Q: What surface does the binder cover? The target is an ArnR1-like winged helix-turn-helix domain-containing protein from Nitrososphaeria, and the binder is an 80-residue minibinder.

Target sequence: MAAVIRSQRSESKVKAKGYRTHYDCVYDALLYLKNQPIPLTKYRISTNKHTLTSLLSNQFIKPVTNKNLILNSEYTDVPHYTISPKGIEYIKRYESLKQLFTD

Starting binder: EEEEVKEELIEIAIKFLMMFDPRFARRFKRYFKKRRKKKTPKQILRIIIKVLEIMLLFNENSKKIKKLKKKKEKKEKKVD

A: It covers a mostly helical face, including the target's aromatic Y23, F60 and Y90, charged K86, E89 and R93, and hydrophobic L97, L100 and F101. Binder helix 3 lies along it, flanked by helix 2 and the start of helix 4. All structures and outcomes here, including every effect on binding, are computed predictions, not measurements.

Q: Each design alters the template, the best binder so far. What does F28S do? Binder F28, in helix 2, only grazes target F101.

A: The design ranks lower. S28 makes no lasting contact, and binder K50 and E53 stop packing on target R93. The ring may help support the binder's own fold.

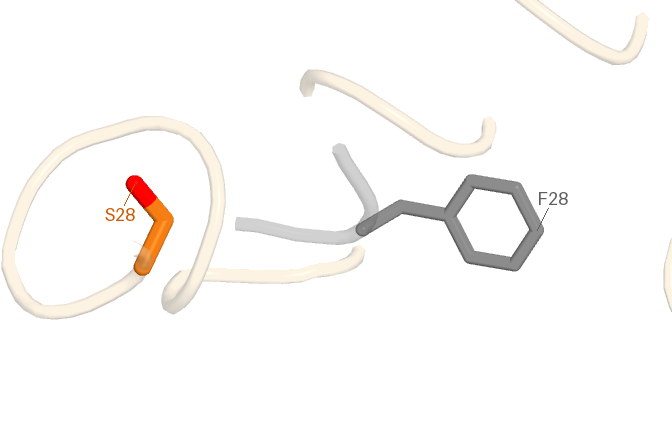
F28S, with the old binder laid onto the new pose and no target residue near enough to draw; close-ups show old side chains gray, new ones orange and target residues blue. In every panel, a dashed line is a polar contact in that particular model; the text follows the consensus of the predictions, so the two can differ.

Q: And Y31M+F32H+N61V? In helix 2, Y31 packs on target F101 and hydrogen-bonds to its backbone, while F32 has no steady contact. N61, in helix 4, hydrogen-bonds to target Y23.

A: The modelled interface deteriorates sharply, and the binder can no longer be placed reliably. Methionine and valine cannot make those side-chain hydrogen bonds, but no single substitution can be blamed.

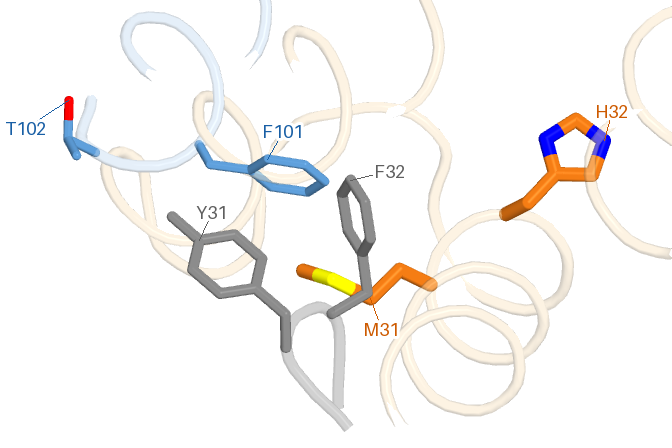
Y31M and F32H near target F101 and T102, with the variant laid onto the earlier pose.

Q: What about V51A, in helix 3, where the valine rests on target L97?

A: It is predicted to be harmless, though no gain, so the template stays. Alanine hardly reaches L97, suggesting that this contact contributes little.

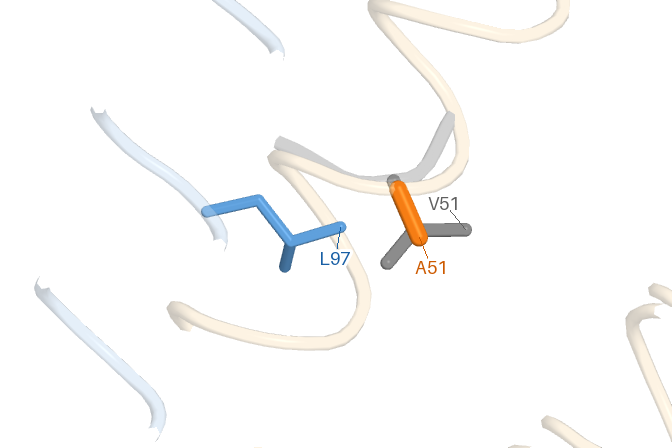
V51A beside target L97.

Q: D21 sits in a binder loop, against target Y23. How does D21Q fare?

A: The ranking is essentially unchanged, and D21 is kept. Glutamine also packs on Y23, so the negative charge seems dispensable in this template.

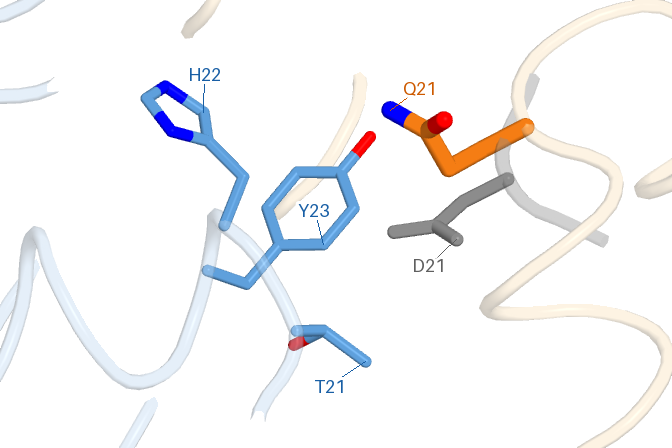
D21Q with target T21, H22 and Y23.

Q: Take F20K+F28Y+K50Y. F20, in helix 1, has no steady contact, F28 brushes target F101, and K50, in helix 3, lies across target R93, S96, L97 and L100.

A: Together they are predicted to destabilize the complex severely. No dependable pose emerges. A rigid ring may fit poorly where lysine's flexible chain lay, though either phenylalanine substitution could also disturb the binder.

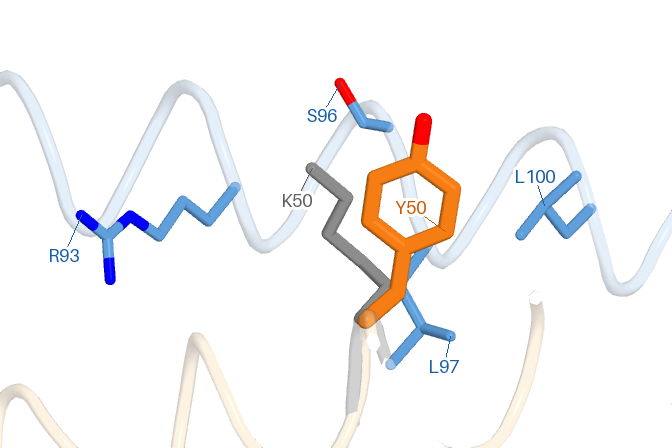
K50Y with target R93, S96, L97 and L100.

Q: What of F20S+R46A+K50W? It changes F20 and K50 again, along with helix 3's R46, which just reaches target L100.

A: This design ranks lower. W50 keeps only L100 of the lysine's partners, and neither S20 nor A46 holds onto the target. The reduced coverage at position 50 is a plausible cause, but it is not isolated.

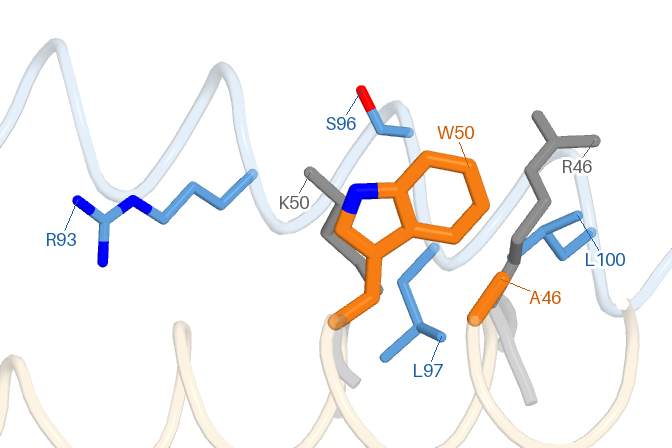
K50W and R46A with target R93, S96, L97 and L100.

Q: How about Y31W+K50Q+L57Q? Besides Y31 and K50, it changes L57 in helix 3, which packs on target F60, K86, E89, Y90 and R93.

A: The combination is probably harmful in the prediction. W31 still meets target F101 but lacks the hydrogen bond, and Q50 retains only L97. Q57 packs on just F60 and Y90, adding a hydrogen bond to the K86 backbone. New polar contacts may not repay the lost packing.

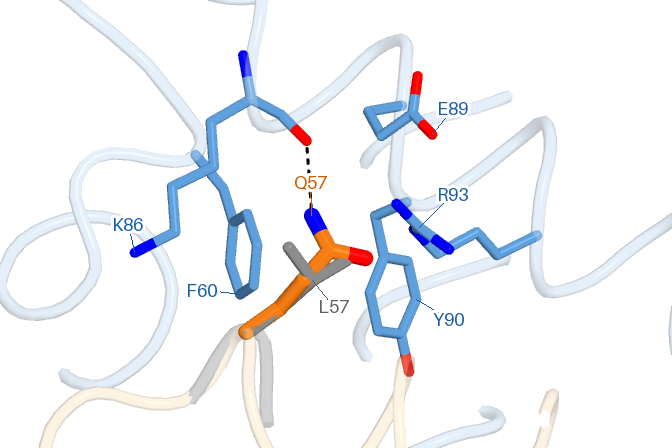
L57Q among target F60, K86, E89, Y90 and R93.

Q: And L57Q within F28V+M55V+L57Q? F28 skims target F101, and M55, in helix 3, leans on target Y23.

A: The design ranks far lower, with no trustworthy placement on the target. Valine shortens both side chains and favors helices less, while glutamine makes a hydrophobic contact polar. Any of these could contribute.

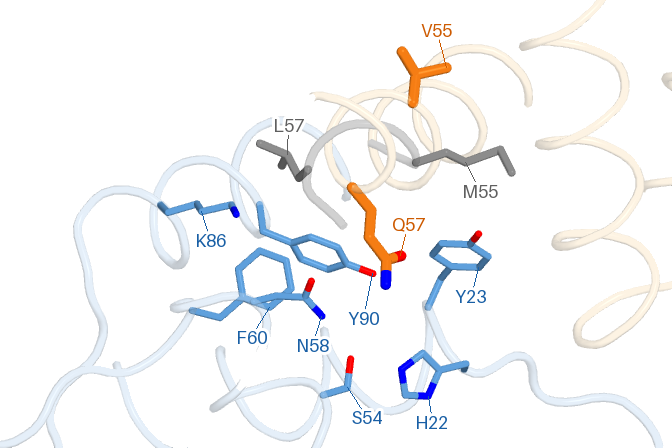
L57Q and M55V near target Y23, F60, K86 and Y90, with the variant laid onto the earlier pose.

Q: What happens with R23K+K39V+I54V? Binder R23, in helix 2, grazes target K17. Loop residue K39 hydrogen-bonds to the backbone of target L100 and D103. I54, in helix 3, packs on target Y90, R93 and L97.

A: The modelled interface holds about level, and the template is retained. K23 and V39 make no steady contacts, while V54 trades L97 for target Y94. The K39 bonds appear dispensable here, although the substitutions could mask one another's effects.

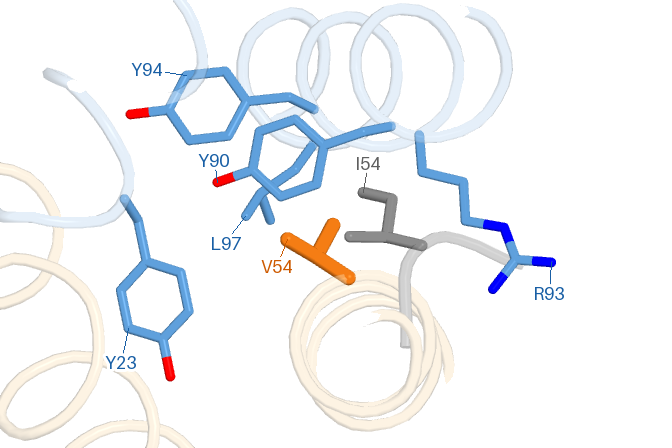
I54V with target Y23, Y90, R93, Y94 and L97.

Q: M55 packs against target Y23. What does M55Y do?

A: It is predicted to destabilize the complex. The new ring scarcely meets Y23, and binder D21 loses its packing there too. Flexible methionine probably fits this spot more easily.

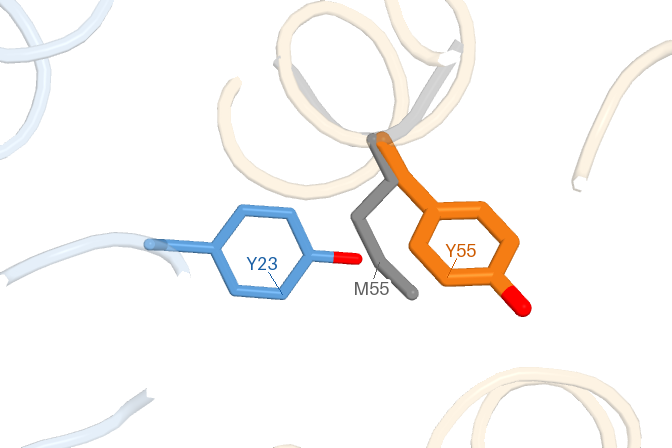
M55Y beside target Y23.

Q: And F58M? F58, in the loop after helix 3, nestles among target H22, Y23, V26, N58, F60 and Y90.

A: The modelled interface deteriorates. Methionine keeps Y23, F60 and Y90 but loses the rest. A broad, flat ring likely fills this aromatic-lined pocket better than a thin chain.

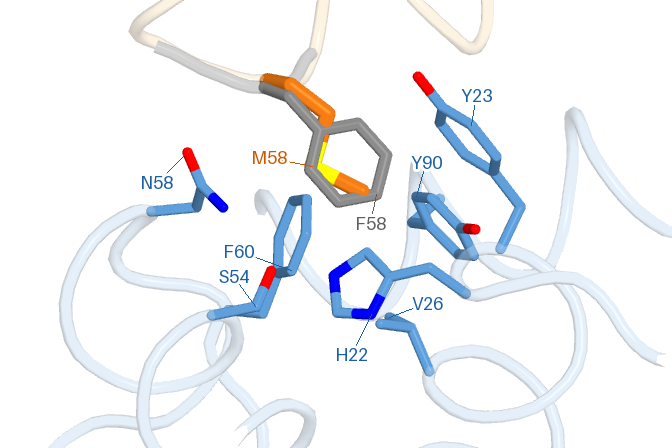
F58M among target H22, Y23, V26, N58, F60 and Y90.

Q: What about R46A alone, given the arginine's light touch on target L100?

A: It is predicted to be harmless, without displacing the template. Alanine packs on L100, and although binder R27 loses its salt bridge to target D24, the ranking barely moves. This suggests that the earlier F20S+R46A+K50W suffered mainly from its other substitutions.

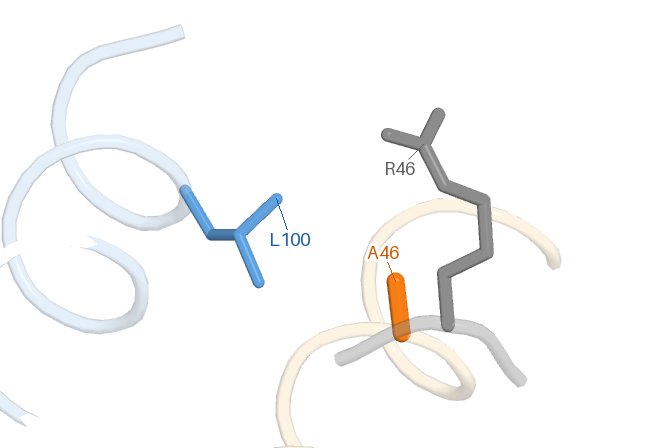
R46A beside target L100.

Q: How does F32Y fare? This helix 2 phenylalanine has no steady target contact.

A: The modelled interface improves greatly, and this design becomes the template. Y32 has no steady contact either. Elsewhere, binder D21 switches from packing on target Y23 to hydrogen-bonding with it, while the R27 salt bridge and Y31 hydrogen bond disappear. These contacts do not explain the gain; the hydroxyl may influence how the binder's helices settle.

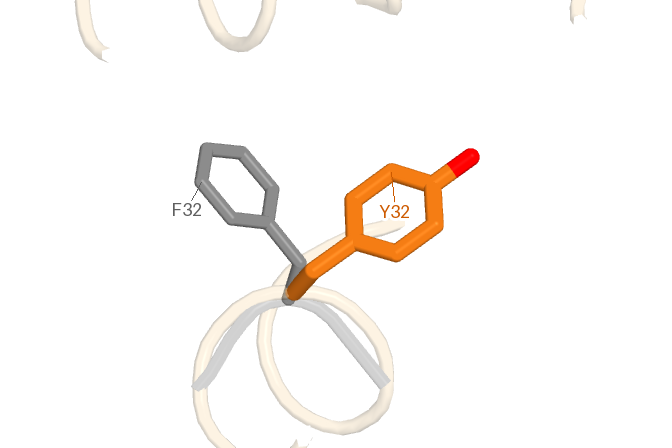
F32Y, with the old binder laid onto the new pose and no target residue close enough to show.

Q: On that template, what does E1N+F24Y+E60K do? E1, at the binder's tip, and E60, in helix 4, lack steady contacts. F24, in helix 2, now just brushes target Y23.

A: The set is predicted to be helpful and is carried forward as the new template. Y24 packs on target T21 and Y23, and binder K39 gains a hydrogen bond to the target D103 backbone. N1 and K60 stay clear of the target. The tyrosine's fuller packing is a tempting explanation, but removing negative charge could also matter.

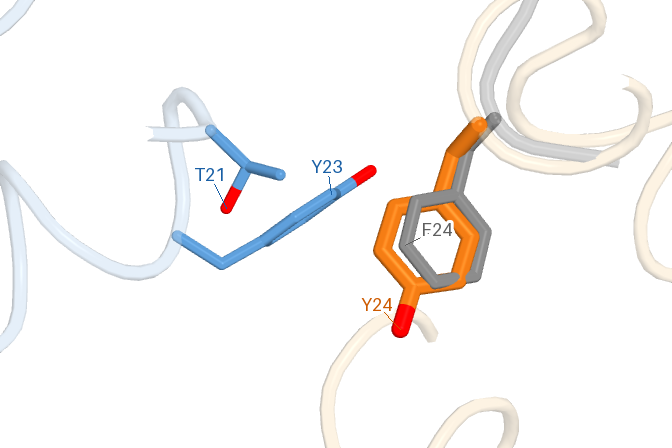
F24Y with target T21 and Y23.

Q: What about Y24I+K50L+E53Y? Y24 covers target T21 and Y23, K50 spans target R93, S96, L97 and L100, and E53, in helix 3, hydrogen-bonds through its backbone to R93.

A: The design ranks far lower. I24 loses T21, and both L50 and binder L57 lose R93. Y53 packs on target E89 and R93 and hydrogen-bonds to E89, evidently without compensating. Disturbed packing around R93 may be part of the cost.

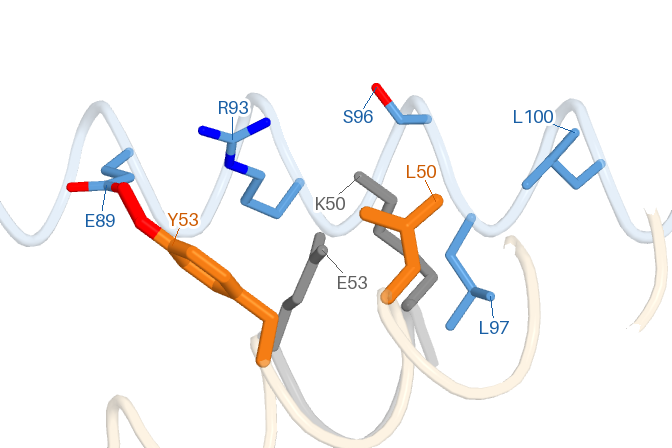
K50L and E53Y with target E89, R93, S96, L97 and L100.

Q: And K39E+R46V+E53K? K39 now bonds to the backbone of target F101 and D103, R46 packs on target L100, and E53 has its backbone bond to target R93.

A: This is predicted to be very harmful. E39 and V46 lose their contacts, though K53 keeps the backbone bond. The binder shifts, bringing its L17 onto target F101 and its F20 onto target Y23. The charge reversals put glutamate near target D103 and lysine near R93, so repulsion is a possible cause.

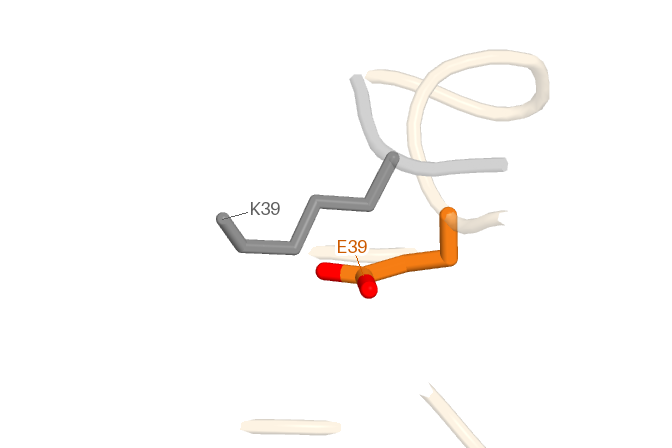
K39E, with the old binder laid onto the new pose and no target residue within drawing range.

Q: What does L57Q do by itself? The leucine still packs on target F60, K86, E89, Y90 and R93.

A: It is predicted to destabilize the complex strongly. Glutamine adds a hydrogen bond to the K86 backbone but stops packing on K86 and E89. The site likely prefers a nonpolar group against its rings and the carbon stems of its charged residues, consistent with both earlier L57Q designs.

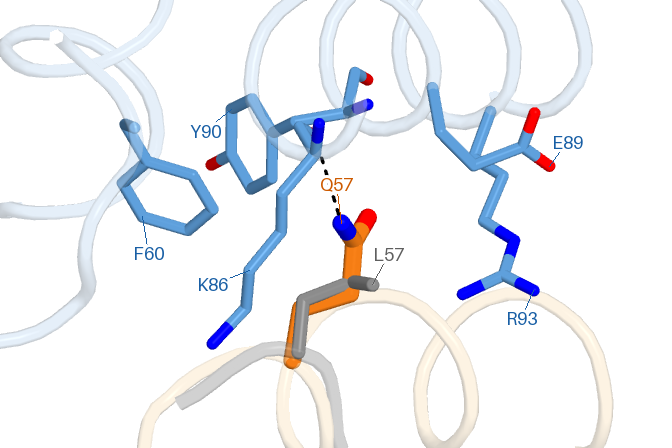
L57Q with target F60, K86, E89, Y90 and R93.

Q: And I54V by itself? I54 now contacts target Y90, R93, Y94 and L97.

A: The modelled interface deteriorates markedly. Valine picks up target Y23 but loses L97, and binder D21 loses its hydrogen bond to Y23. The same substitution was tolerated in a combination on the starting binder, so the value of isoleucine's extra carbon seems to depend on the surrounding sequence.

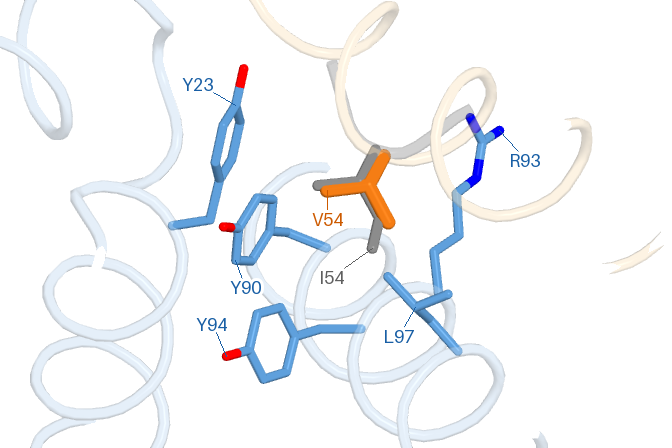
I54V among target Y23, Y90, R93, Y94 and L97.

Q: Which design is best overall?

A: The one carrying E1N+F24Y+F32Y+E60K, which ranks far higher than the start and has a confidently predicted interface.

Its sequence: NEEEVKEELIEIAIKFLMMFDPRYARRFKRYYKKRRKKKTPKQILRIIIKVLEIMLLFNKNSKKIKKLKKKKEKKEKKVD

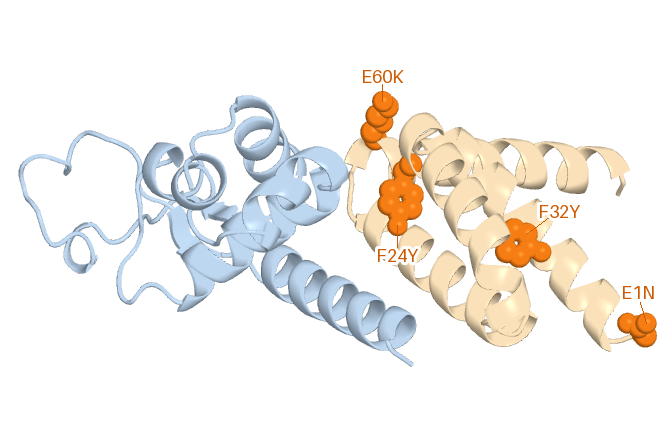
The final complex, with the target pale blue, the binder pale orange and side chains that differ from the start as orange spheres.

Q: What does this target want from a binder?

A: The predictions favor a hydrophobic center: isoleucine at binder position 54 spanning target Y90 to L97, leucine at 57 against target F60 and Y90, phenylalanine at 58 in the aromatic pocket, and flexible methionine at 55 on target Y23. Around it, they favor keeping F28 and having tyrosine at 32, whose benefit appears indirect. Tyrosine at 24 and lysine at 50 also look suitable, on evidence from combinations only. Binder I47 on target L100 and F101, and N59 with its hydrogen bonds, persist but are untested.

Positions 21, 46 and 51 each tolerate the single substitution tried on the starting binder. The predictions disfavor glutamine at 57, smaller side chains at 28, 58 and, in the final template, 54, and tyrosine at 55. Less certainly, they also argue against rings at 50 and charge reversals at 39 and 53.